# A minibinder on the edge of an acetolactate synthase subunit

The starting design is a 63-residue minibinder that lays its third strand along an exposed strand of the target, with a helix resting alongside. The target is the small subunit of acetolactate synthase from Bacillota, possibly just one domain of it.

Target sequence: MDGIKQRIISILVSNQPGVLSRIAGLFSRRGYNIDALTVCATEDERYSRMTITVTAQPATVRQIVAQLEKQEDVIKVVGFDGSEVAYRELLLIKLAVSPAERSQIVDLCTLFKAKAIDINADSIMLELTGSPEKVDNFVKNLSVYTILEMARTGGAALERGGGSMAADVSAGEE

Starting binder: DDDDETSVSVFAFDDDDDDDDDDDLYSLATVDNATEEEVADAFELADKLLENYSYVSISIRRR

Here is the predicted structure of the unmutated complex.
Amino acid sequence: MDGIKQRIISILVSNQPGVLSRIAGLFSRRGYNIDALTVCATEDERYSRMTITVTAQPATVRQIVAQLEKQEDVIKVVGFDGSEVAYRELLLIKLAVSPAERSQIVDLCTLFKAKAIDINADSIMLELTGSPEKVDNFVKNLSVYTILEMARTGGAALERGGGSMAADVSAGEE
Amino acid sequence: DDDDETSVSVFAFDDDDDDDDDDDLYSLATVDNATEEEVADAFELADKLLENYSYVSISIRRR
């Protein structure tokens, strides 16, 4: 299945109650598995940006985009192909570590540009932002330690370059 | 023994600027070995959280 990989869909939505459930319901009813969904504020308080990742073929993404365009809450939707998107996730990870192990973990954080955000006698909590690949690699390198708990967000995504989804919306709503 | 280990995490981030340095919240819930119902509950929780938070994220890792 050479065309199946994680795909990123960006959706500009109205700030209406229930928008997340309605969008998630569309995916569930059609059997599309969401890997992550993030809703963030935008520069325009009328709208939020919803970033969804799915593992799917390009044709499936086109179907998803077409279905999303029919939703009343959806102002604009774009599916991204390839490297023209910047996508970043947040990881919080808590480790059981001894004082002797802390310096090794600090060195690893320096290499990944991660932060130690909470330090206790026998535990440490780390924060990392980055691409899914960077986060995967960081977690893999921490697997030699005892992971107490881990939380990994979905990410935010914007298309690289100078274009804007919101500019098109403003021009079209007259 | 299927790889039926699904974990779901829900995050909300409070961007309320009441000059309070401690009002940032990075993680609200993580469920390991989540059932289909728990995944659906996570989406419902996230939808509710959008009423009070400017950032809400769900991450679902399936094996």

The structures and binding effects described here are a model's plausible estimates, and none has been measured.

The binder's Ser54, Val56, Ile58 and Ile60 pair backbone to backbone with target Ala41, Val39, Leu37 and Asp35. On its helix, Phe43 nestles among target Leu20, Ala24, Ile34 and Leu37, while Asp47 hydrogen-bonds to target Leu20 and Ser21. The binder's Phe11, on its first strand, covers target residues 151 to 153.

Each design makes several changes to the current lead, the best binder so far, beginning with this one.

## The paired strand and its neighbors

A46L with S57V is predicted to diminish binding, and the complex has no reliable pose. The binder's Ser57 hydrogen-bonds to target Thr38 and the Gly154 backbone, which a valine side chain cannot do. Leucine may also be too large where Ala46 grazes target Leu20.

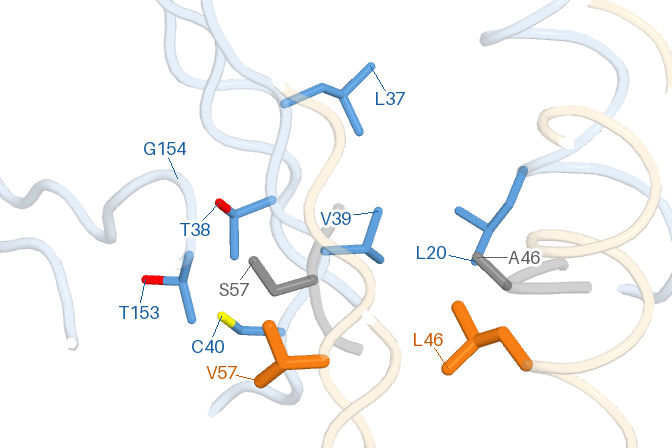
S57V and A46L near target Leu20, Thr38 and Gly154, with old side chains gray, new ones orange and target residues blue. Throughout, dashed lines are the polar contacts of just the one model drawn; the text counts only contacts that most of the models share.

Combining S9V, S27V, T30D and I60D gives a large predicted loss, with no dependable placement. The first three positions only skim the target. The binder's Ile60, however, lies against target Asp35, so an aspartate there could set two negative charges side by side.

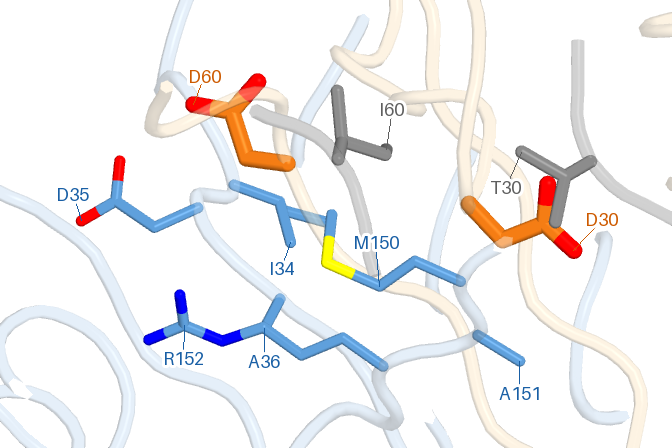
I60D and T30D with target Asp35 and Met150.

F11M, Y55F, V56E and S59Y together are predicted to impair binding severely. The pose is uncertain, leaving several suspects. The binder gives up its ring over target residues 151 to 153 and Ser59's hydrogen bond to the target Arg152 backbone, and gains a charge within the paired strand.

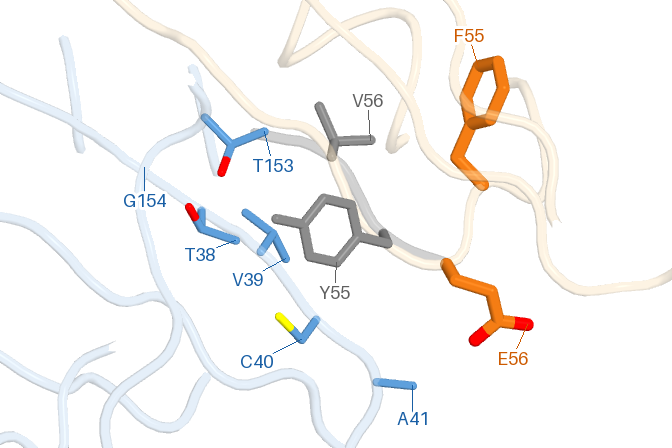
Y55F and V56E, overlaid on the earlier design's pose, beside target Thr38, Val39 and Cys40.

With F11Y, S27M and S54D, predicted binding is essentially unchanged. The binder's Tyr11 keeps the ring contacts and adds a hydrogen bond to the target Arg152 backbone. Its Asp54 still pairs with target Ala41, and Met27 only brushes target Met150. The extra bond brings no net benefit in this combination, and the current lead stays.

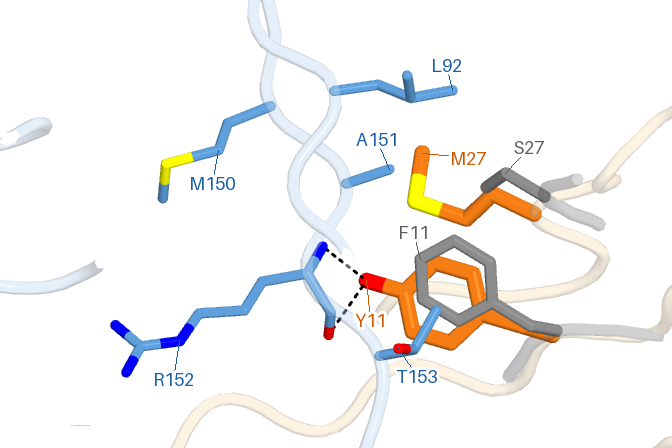
F11Y and S27M near target Met150, Ala151, Arg152 and Thr153.

## The helix face and the strand's far end

The pair F11Q and F43V brings a predicted loss and no trustworthy pose. Both changes remove an aromatic ring from the interface. Valine is still hydrophobic, but probably too short to span the patch around target Leu20 and Ile34 as phenylalanine does.

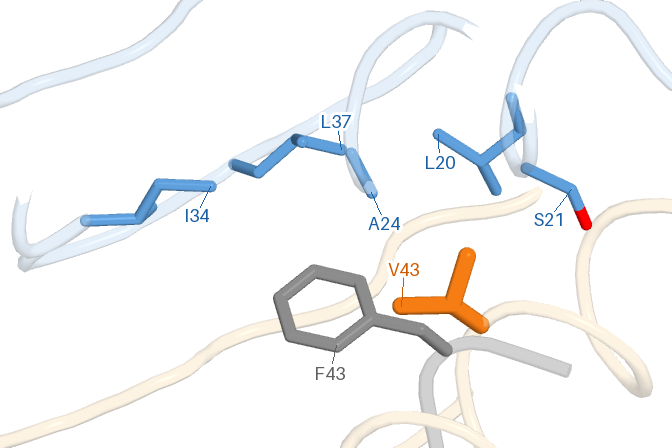
F43V facing target Leu20, Ala24, Ile34 and Leu37.

F43G, A46D and R62M are predicted to impair binding, again without a settled pose. Glycine leaves that hydrophobic patch uncovered, and aspartate puts a charge beside target Leu20. The binder also loses Arg62, which rests on target Asn33 and hydrogen-bonds to the Ile34 backbone.

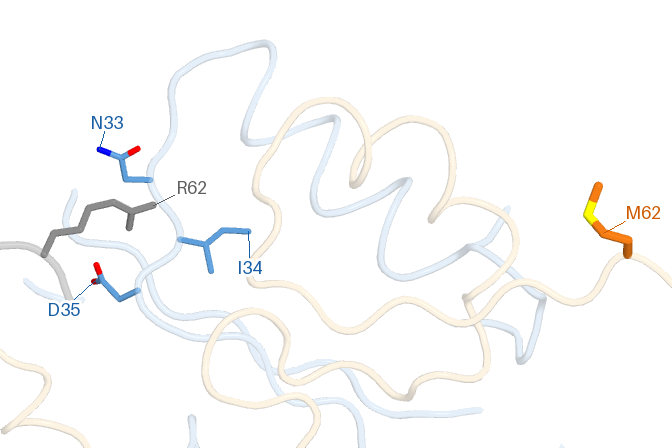
R62M, overlaid on the earlier design's pose, with target Asn33, Ile34 and Asp35.

For E44Q, S57V, R61K and R62M, the predicted loss is large and the placement unresolved. The first and third are conservative swaps, and lysine retains the positive charge that sat near target Arg152. Suspicion falls more on the missing polar groups of the binder's Ser57 and Arg62, though neither is tested alone.

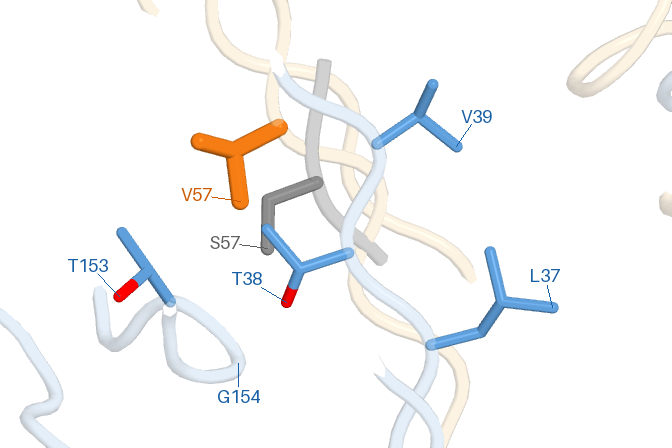
S57V beside target Thr38, Thr153 and Gly154.

## Around target Arg152 and the strand edge

F11Y, Y55M and S59R are predicted to boost binding substantially, and this design becomes the current lead. The binder's Arg59 reaches target Glu89 to form a salt bridge and hydrogen-bonds to the Thr153 backbone. It sits close to the like-charged target Arg152, while the binder's Arg61 no longer does. Its Met55 takes over the packing against target Thr38 and Cys40, and Tyr11 again bonds to the Arg152 backbone. Since F11Y also appeared in a neutral design, the arginine is an attractive explanation, but it is not isolated.

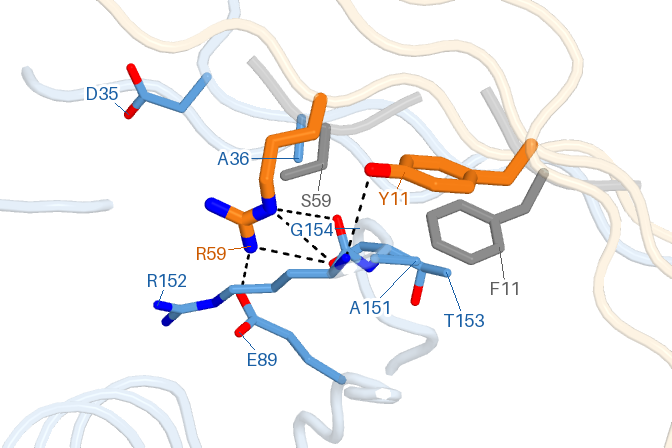
S59R and F11Y with target Glu89, Arg152 and Thr153.

Adding D22W, M55L and R59K results in a predicted loss. The binder's Lys59 keeps the salt bridge to target Glu89 but lacks the hydrogen bond to Thr153, suggesting that charge is only part of arginine's contribution. Tryptophan also removes a salt bridge between the binder's loop residue Asp22 and target Lys115. Leucine packs much as methionine did.

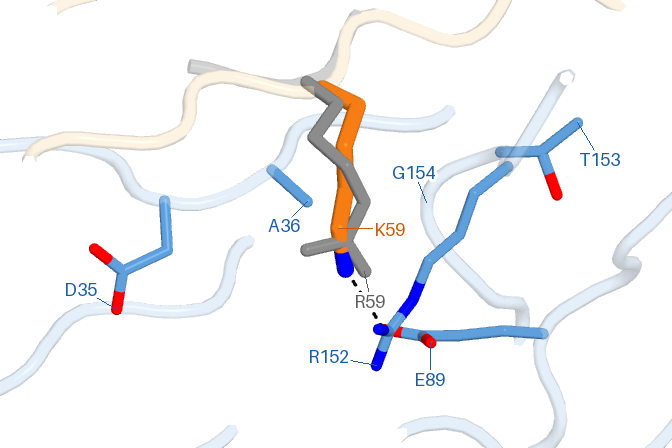
R59K near target Glu89, Arg152 and Thr153.

M55D, I58V and R62N are predicted to diminish binding. The binder's Val58 still pairs with target Leu37, but no longer reaches Leu20 as isoleucine does in the current lead. Its Asn62 makes no lasting contact, and Asp55 trades packing on target Thr38 for a hydrogen bond to the Ala41 backbone. Shorter side chains seem to thin the interface even where the pairing survives.

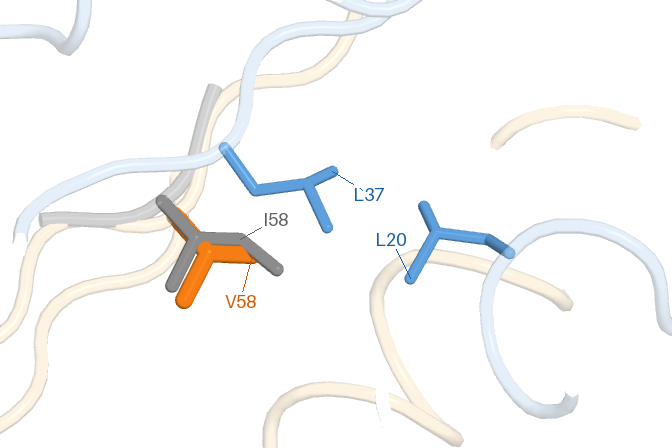
I58V with target Leu20 and Leu37.

A design carrying F13E, D21N and S54E shows a predicted loss. The binder's Phe13 lies against target Leu90 and Thr153, whereas glutamate makes no stable contact, perhaps because a charge suits that leucine poorly. The binder's residue 21 stays free of the target, and residue 54 keeps its backbone pairing.

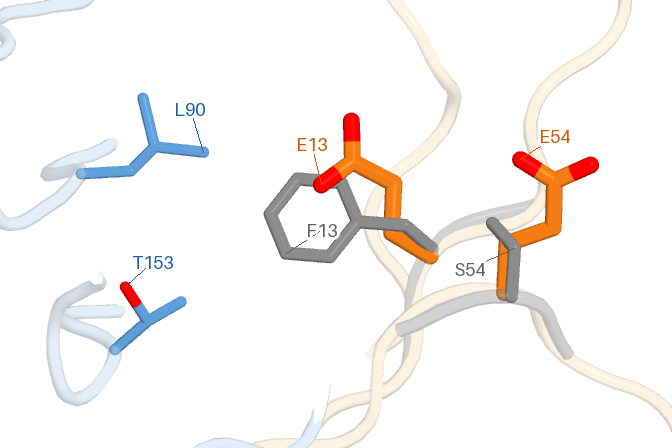
S54E and F13E, with target Leu90 and Thr153.

## The helix and the surrounding loops

Y11W, D21I and F43D are predicted to impair binding sharply, leaving no credible pose. Aspartate would place a charge in the hydrophobic patch around target Leu20, where burying it should be costly. Tryptophan may also fit poorly over target residues 151 to 153.

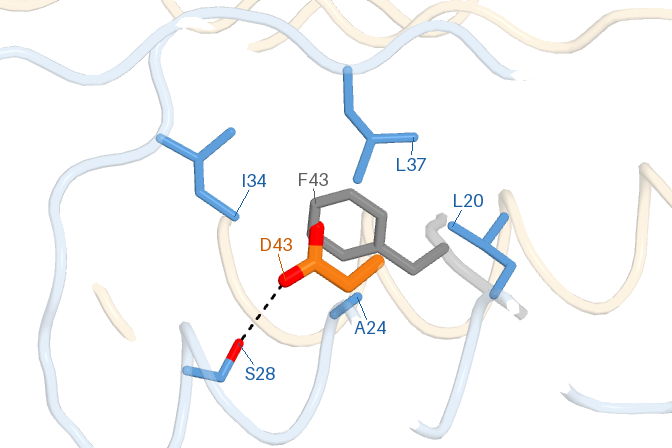
F43D facing target Leu20, Ala24, Ile34 and Leu37.

F13M with A46G is predicted to improve binding, and both carry forward into the current lead. The binder's Met13 and Gly46 make only glancing contact with target Leu90 and Leu20, less than their predecessors. Its Asp47 packs less against target Ser21 but gains a hydrogen bond to the Val19 backbone. Possibly glycine lets the helix settle into a better position for that bond.

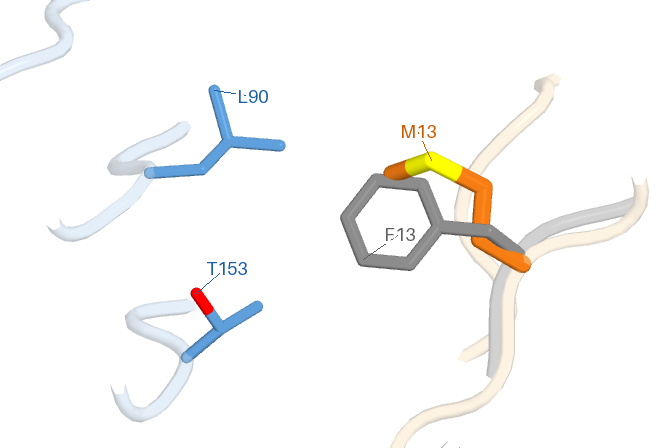
F13M near target Leu90 and Thr153.

Together, L25Y, G46Y, S54W and V56I produce a large predicted loss, with no firm placement. Every change adds bulk. Tyrosine could crowd target Leu20 at binder position 46, or disturb the fit that the binder's Leu25 has found against target Leu92 and Thr153.

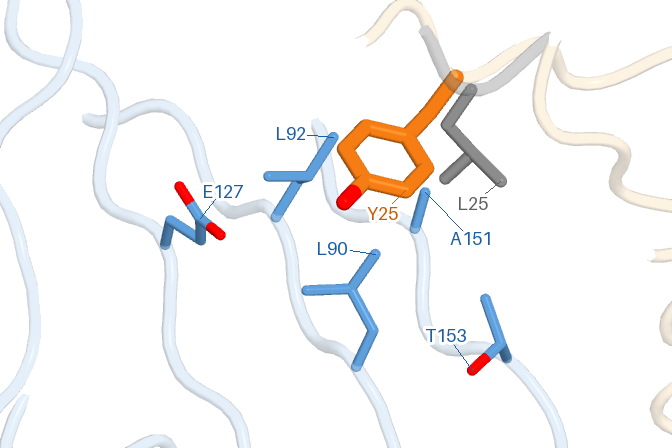
L25Y among target Leu90, Leu92 and Thr153.

D23G, L28F, V39L and E44K yield a predicted gain, and all four join the current lead. The contacts do not explain it. The first three positions have no consistent target contact, and the binder's Lys44 makes the same backbone hydrogen bond to target Ser21 as Glu44 did. An effect on the binder's own fold or charge is possible.

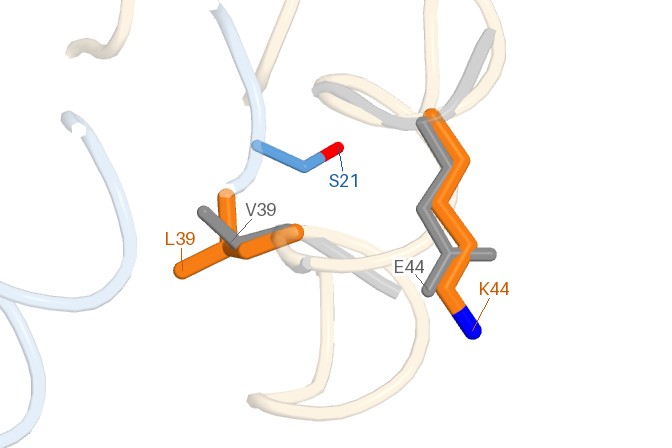
E44K and V39L, with target Ser21.

## The outer surface and the central strand

G46E, R59D and R62T are predicted to diminish binding greatly, and the pose becomes unreliable. Reversing the charge at binder position 59 would turn the attraction to target Glu89 into repulsion. Glutamate also brings charge and bulk toward target Leu20, while threonine probably cannot match the reach of the binder's Arg62.

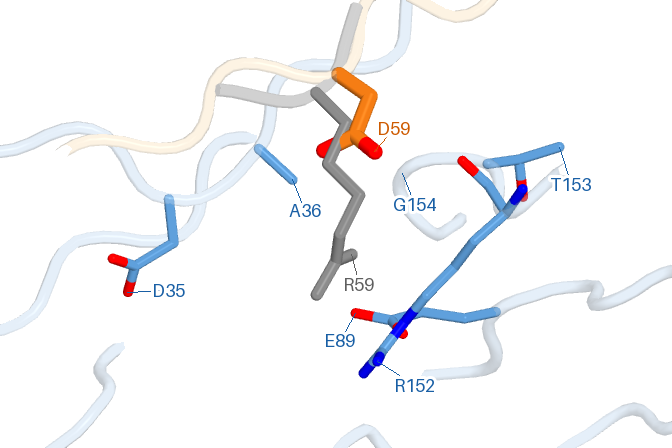
R59D near target Glu89, Arg152 and Thr153.

S7T, D20E, E37Q and E38Q leave predicted binding about level, so the current lead stands. None of these binder positions engages the target before or after, which probably explains why such mild swaps pass unnoticed.

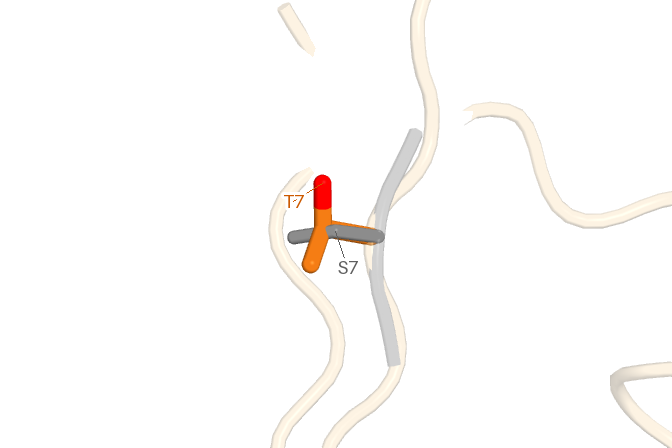
S7T, with no target residue close enough to be drawn.

With Y11D, M55I, I58T and R59K comes a steep predicted loss and no convincing pose. The binder loses its ring over target residues 151 to 153 and puts a smaller, polar side chain opposite target Leu20. Lysine again replaces arginine, but its share of the loss cannot be separated out.

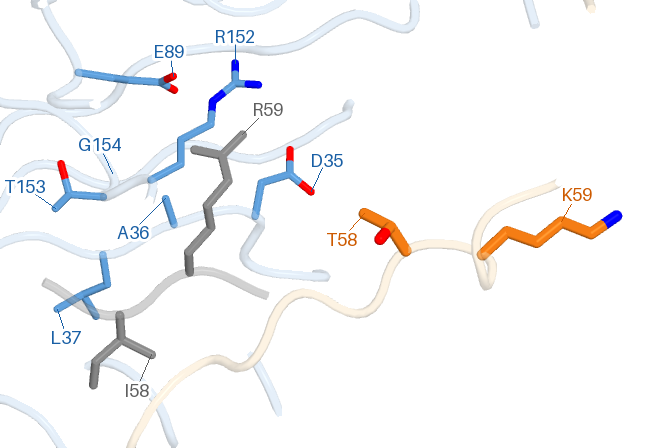
R59K and I58T, overlaid on the earlier design's pose, near target Leu37, Glu89 and Arg152.

## What this target asks of a binder

The best design overall carries F11Y, F13M, D23G, L28F, V39L, E44K, A46G, Y55M and S59R. Its interface is confidently modelled, and its predicted binding is far better than that of the start.

Final binder: DDDDETSVSVYAMDDDDDDDDDGDLYSFATVDNATEEELADAFKLGDKLLENYSMVSIRIRRR

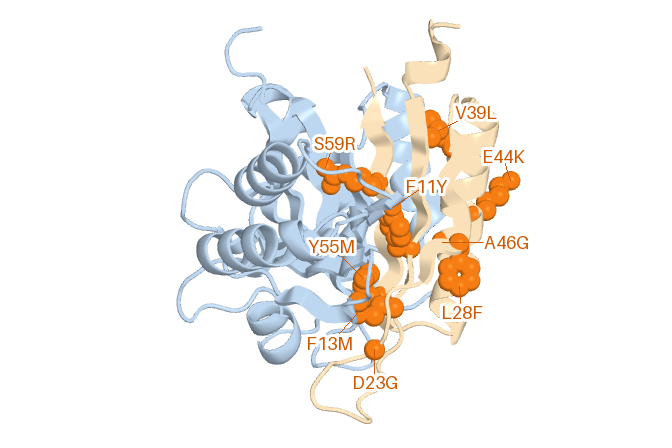
The final complex, with the target pale blue, the binder pale orange and side chains that differ from the start as orange spheres.

Because changes came in groups, the lessons for individual positions are inferences. The predictions favor a binder strand paired with target residues 35 to 41. Along it, they favor serine at 57 to bond with target Thr38 and Gly154, isoleucines at 58 and 60 to pack against target Leu20 and Ile34, and arginines at 59 and 62 to reach target Glu89 and the Ile34 backbone.

On the binder's helix, they favor phenylalanine at 43 over the hydrophobic patch and very little side chain at 46. Its Asp47, never varied, hydrogen-bonds to the backbone of target residues 19 to 21. Binder position 11 suits phenylalanine or tyrosine, probably for the ring, since tyrosine's extra hydrogen bond is absent from the final model.

The predictions argue against acidic residues at binder positions 11, 13, 43, 46, 59 and 60, against bulk at 46, and against shortening the side chains that reach the hydrophobic patch around target Leu20.